The target was a bacterial anti-sigma factor antagonist, a type of protein that helps regulate transcription. Its site combined a nonpolar patch on the strands (I5, I7, P9, W14) with a helical stretch bearing M32, T33 and the charged R36, R39 and D40.

Target sequence: MSLSIHIDPLEDHWVLKLDGGLDYSECASFRMTVDRVLRDAPPSTIIDLTGVDYLDSSGLGLLLSLSKEYGATGGRLVLVTNEVVDNILELTRLSSIFSTAPGVEEARQMLADTARL

The binder was an antibody Fv, its heavy chain (HC) and light chain (LC) each numbered sequentially. Residues without a chain label belong to the target.

Starting design: VH: EVKLLESGPGLVQPSQTLSLTCTVSGFSLSSYDLSWVRQPPGKGLEWIAAINPFGRTYYNSALKSRLSINRDTSKSQVFLKMNSLQTEDTAIYFCTRGSYPEALDYWGPGTMVTVSS VL: DIQMTQSPPSLSASLGDKVTITCQASQDVNIFLAWYQQKPGKAPRQLIRYADRLDLGTPSRFSGSGSGRDFSFSISNVASEDIASYYCLQDFNGYTFGAGTKLEIK

Predicted complex (target, then binder):
């Protein structure tokens, strides 16, 4: 499995678009990239998983770790999901743990709404 | 106004230890990285070491065995020591500020260090 | 360690030209590449971060592009104040400068 990661560092948030598989072999590379993003301390990050066709327990564990790190800093993490990712989150009983959206624009709206609160 | 100013011995002999101080104003060392970068006469830039807002240190791997970086946040100072000086260590030494630990956005004027017997 | 190969080592341009400098990383650094300008006798100045984002105060005739391993920096409409050496810096993992490019105006 291979994974490509496109980063768009916007003013109020960053968007990380993943394409391919997020499995054990890719988790170290993805972790390094996210650690580098977190060093710039964006207030919020959208992880666009619509291009992800495979996600295993290693990938899920990494996403959970990132959600915890954002929560600890008062920032937000929103996952943009596809049907494959949604099904995996439901089967693993993690769908209520993550903030999810069907698209990047919906994710941006969720972040804007939360900033007003 | 952000300012950085290097100070050091100017002339040192081979095998001695270099001690440099960077004094900063206009920002807190608890909020920004501080890096040292050197430039031999007529040559390019070489990053040497950094210390982040939490006091964690990072070193150029080729030089790591000879380097030590420390700080005193209450005096707004960062210190660089380099052991076992050689003539190849002759350079202008800059201190520079990073936004943890990526960009080097403000630079001091540099201090010349000549290693000669 | 990540190596940065910058080219060309020097270039000569006429006023109003467009010039391009490249950097290649030995491994994937994603967008974490910056460009610096150093005028003679001065400290370097950051022009671009995240490969293509101009820092505040950087003239719009400067641009950057690329991601991963291959990066470009361009100056359109070269002016006399652009006489300087230019450096890329990767800061994805550790810090590595390119060897530099000296720009001269003929």

All structures and binding outcomes here came from prediction, not experiment. Each trial was compared with the baseline, the best design up to then.

## Trial 1

HC E102Y with LC F32D/R53Y/F92Y was strongly disfavored by the calculation. LC F32 had rested against I7, W14 and R36, LC F92 against M32, T33 and R36, and LC R53 had paired with D8. The variant had no reliable pose. Replacing a ring with a carboxylate beside nonpolar residues may have been costly, but no change was isolated.

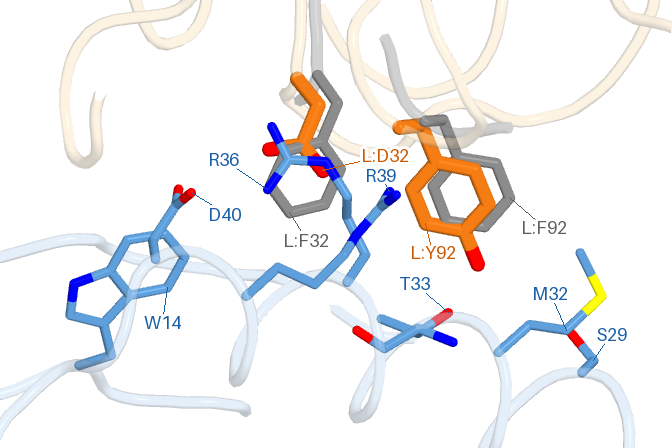
LC F32D/F92Y overlaid on the earlier pose near W14, M32, T33 and R36, with old side chains gray, new ones orange and target residues blue. These views use one predicted model apiece and draw its polar contacts as dashes; the text counts only contacts that most of the models share.

## Trial 2

HC E102D was predicted to improve binding and became the baseline. The change shortened the side chain while keeping its charge. Neither residue touched the target consistently, so contacts did not explain the gain.

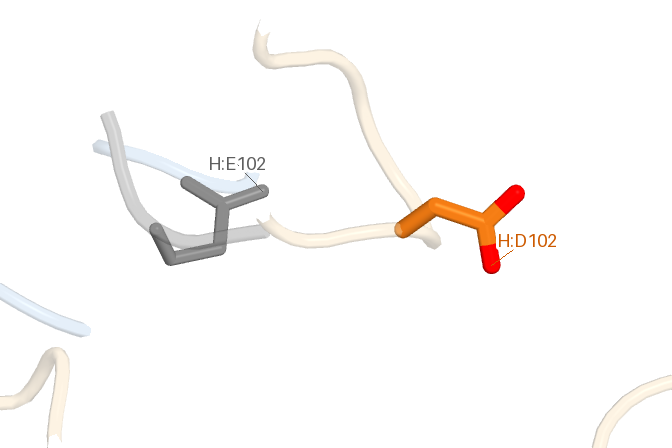
HC E102D, with the old binder overlaid on the new pose and no target residue close enough to draw.

## Trial 3

HC D33S/P53K/F54V left predicted binding essentially unchanged and was not kept. None of these positions made lasting contact before or after, although the pose moved and HC Y100 met P42.

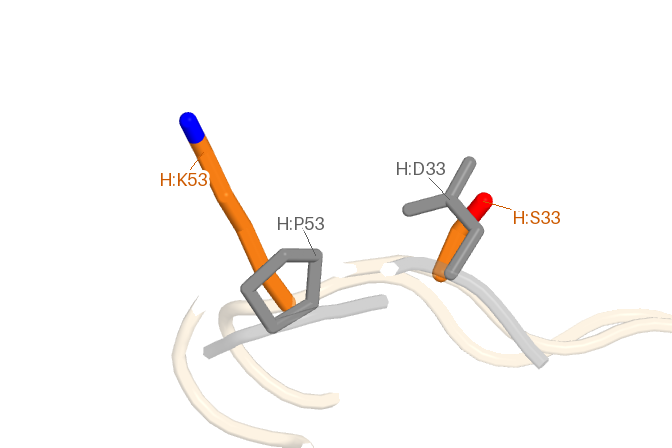
HC D33S/P53K, with no target residue close enough to draw.

## Trial 4

LC Y50V produced a large predicted loss. The tyrosine had lain against P9 and W14 and hydrogen-bonded to D40, whereas valine, short and without a hydroxyl, reached none of them. The binder shifted, bringing HC D33 against R39 but also near the like-charged D40. The tyrosine probably helped position the antibody.

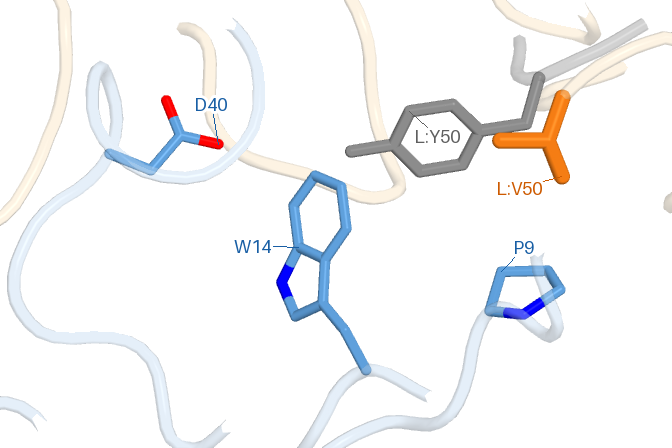
LC Y50V beside P9, W14 and D40.

## Trial 5

LC G94D was predicted to impair binding severely. The glycine had no stable target contact, yet the variant could not be placed with confidence. Glycine permits unusual backbone shapes, but the contacts left the cause open.

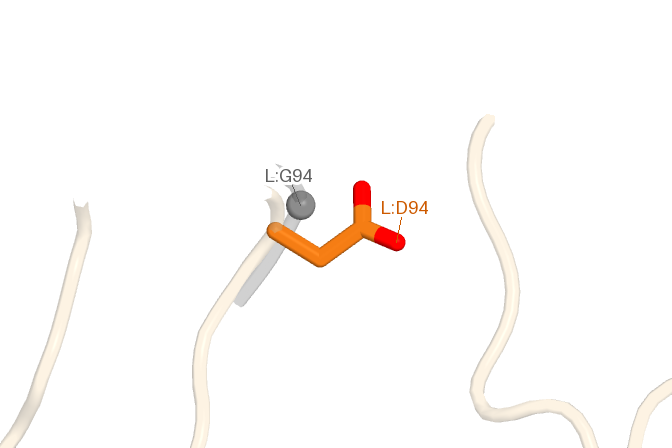
LC G94D, with no target residue close enough to draw.

## Trial 6

HC P53K/L104F with LC N30F/G94D was favored by the calculation and became the baseline. LC N30 had touched I7 and hydrogen-bonded to the I5 backbone; phenylalanine instead lay against both isoleucines, a plausible match of nonpolar surfaces. The other changed residues made no persistent contact, while HC Y100 lost W14 and LC N93 drew back from M32. No single change could be credited, but LC G94D was evidently tolerated in this company.

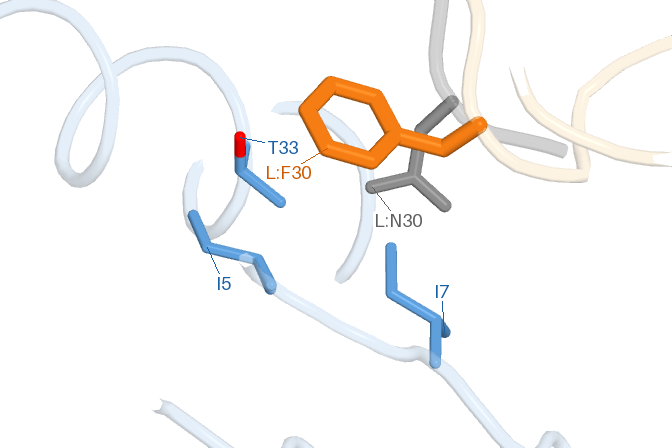
LC N30F near I5, I7 and T33.

## Trial 7

With LC F30L/I31G/Y95P, the modelled interaction got much weaker. LC F30 and LC I31 had together covered I5, I7 and P9, while LC Y95 only grazed R39. No dependable pose emerged. Reduced nonpolar coverage, or loops reshaped by glycine and proline, could have been responsible.

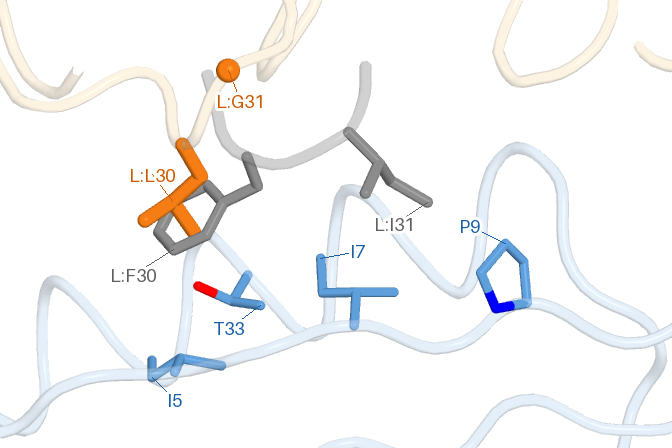
LC F30L/I31G near I5, I7 and P9.

## Trial 8

HC Y100I with LC F30I/F32D/Y50R gave a large predicted loss. It removed aromatic rings that had contacted I5, I7, P9, W14, R36 and D40, and the resulting pose was uncertain. Putting charges against the nonpolar patch was a likely liability, though its share of the loss was unknown.

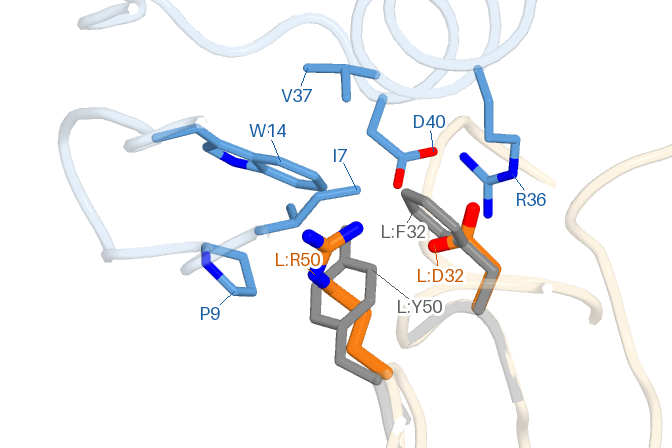
LC F32D/Y50R overlaid on the earlier pose near I7, P9, W14, R36 and D40.

## Trial 9

HC F54V was disfavored by the calculation. Neither side chain held a target contact, and LC N93 regained its contact with M32, so the interface offered no clear explanation.

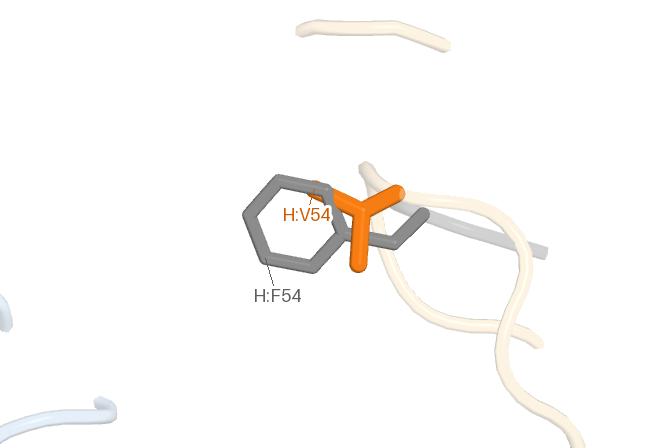
HC F54V, with no target residue close enough to draw.

## Trial 10

HC Y100S with LC N93S brought a predicted gain and was carried forward. HC Y100 had leaned against D40, whereas serine hydrogen-bonded to it; a small hydroxyl is a natural partner for a carboxylate. LC S93 gave up a marginal touch on M32. The new bond may have helped, but the changes were not tested separately.

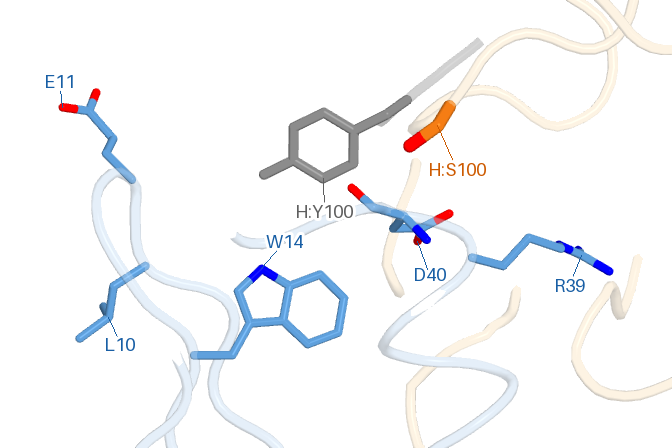
HC Y100S near W14, R39 and D40.

## Trial 11

LC R53Y/F92W was predicted to impair binding greatly. LC R53 had formed a salt bridge with D8, contacted P9 and hydrogen-bonded to its backbone; tyrosine did none of this. LC W92 kept the contacts with M32, T33 and R36, and added I7 and a backbone hydrogen bond to R36. Either the lost arginine or the bulkier ring might have outweighed those additions.

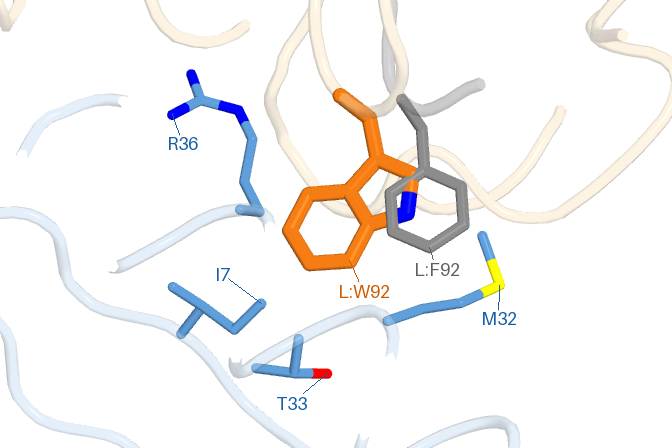
LC F92W among I7, M32, T33 and R36.

## Trial 12

With HC D33S/A103G and LC I31K, the modelled interaction got stronger, making this the baseline. LC I31 had touched I7 and P9, but none of the new residues held a contact. Instead the pose shifted: HC N52 hydrogen-bonded to the backbone of L38 and R39, and HC K53 to that of A41. HC S100 lost D40, and LC Y50 lost both W14 and D40. The gain plausibly came from this reseating, whichever change caused it.

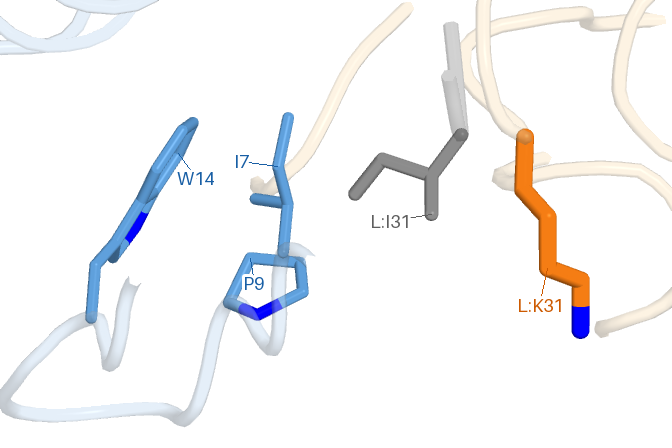
LC I31K near I7, P9 and W14.

## Trial 13

HC P101W with LC F32W/S93L/Y95E was heavily disfavored by the calculation. HC P101 had sat against P9, with a backbone hydrogen bond to R36, and LC F32 against I7, W14 and R36. LC Y95 had both touched and hydrogen-bonded to R39. No trustworthy pose remained, perhaps because the tryptophans crowded neighboring spaces.

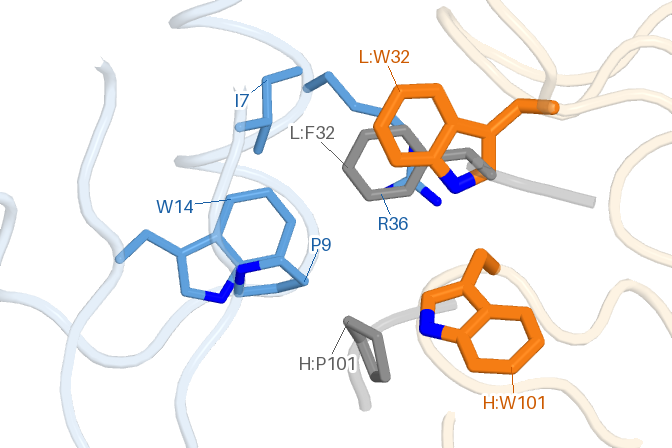
LC F32W and HC P101W near I7, P9, W14 and R36.

## Trial 14

HC N52L with LC Q27F/Y50W led to a predicted loss. HC L52 touched R39 but lacked the amide for hydrogen bonding to the target backbone. LC W50 kept P9 but lost the tyrosine's hydrogen bond to the I7 backbone. HC K53 also left A41, and HC F54 left T73. Closer contact between LC F27 and M32, and new hydrogen bonds to D40 and R36, apparently did not compensate.

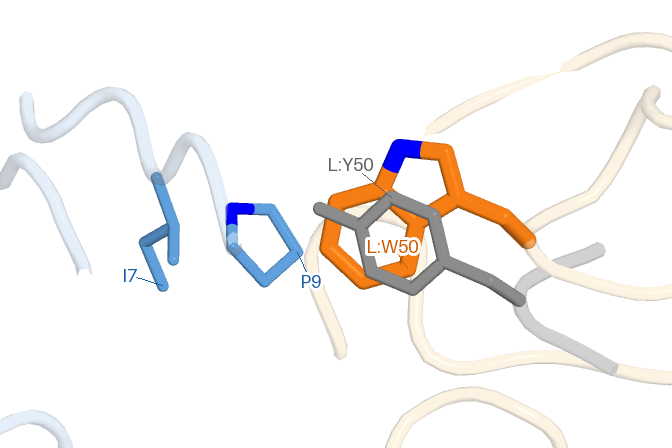
LC Y50W beside I7 and P9.

## Trial 15

HC K53P/F54V/S100D was predicted to impair binding. HC K53 had touched A41 and hydrogen-bonded to its backbone, while HC F54 had covered A41 and T73. Proline merely brushed D40, valine made no lasting contact, and HC D100 came only just within reach of the like-charged E11. Shortening the first two side chains probably loosened this edge of the interface.

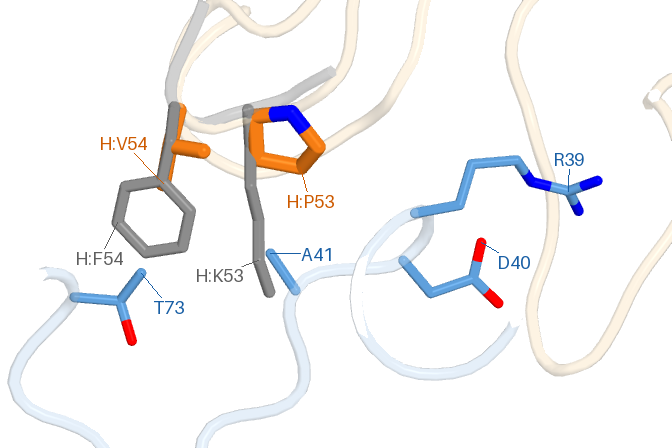
HC K53P/F54V near R39, D40, A41 and T73.

## The resulting design

The best design came from trial 12, with a confident pose and a large predicted gain over the start. It carried HC D33S/P53K/Y100S/E102D/A103G/L104F and LC N30F/I31K/N93S/G94D.

Final design: VH: EVKLLESGPGLVQPSQTLSLTCTVSGFSLSSYSLSWVRQPPGKGLEWIAAINKFGRTYYNSALKSRLSINRDTSKSQVFLKMNSLQTEDTAIYFCTRGSSPDGFDYWGPGTMVTVSS VL: DIQMTQSPPSLSASLGDKVTITCQASQDVFKFLAWYQQKPGKAPRQLIRYADRLDLGTPSRFSGSGSGRDFSFSISNVASEDIASYYCLQDFSDYTFGAGTKLEIK

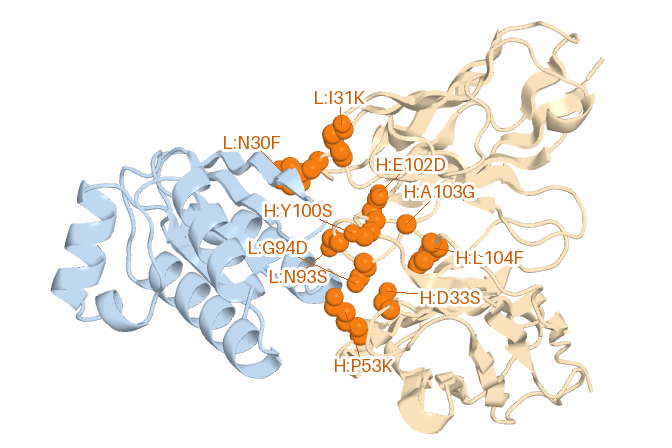
The final complex, with the target pale blue, the binder pale orange and side chains differing from the start as orange spheres.

## What the target wants

The predictions favored aromatic coverage of the nonpolar surfaces: LC F30 on I5 and I7, LC F32 on I7, W14 and R36, and LC F92 on M32, T33 and R36. At P9 they favored compact HC P101 and LC Y50, which also hydrogen-bonded to the I7 backbone.

The target's arginines had acidic and polar partners. LC D91 formed salt bridges with R36 and R39, while LC Y95, HC Y58 and the LC D94 backbone also engaged R39. Nearby, the favored design offered hydrogen-bond donors, HC N52 and HC K53, to the backbone of L38, R39 and A41, with the HC F54 ring against A41 and T73.

The clearest changes to avoid were valine at LC 50 or HC 54, each disfavored alone. Charge at LC 32, tyrosine at LC 53 and tryptophan at the contact positions tried were also suspect, though tested only in combinations. Context mattered too: LC G94D was disfavored alone, yet belonged to the design with the best predicted binding.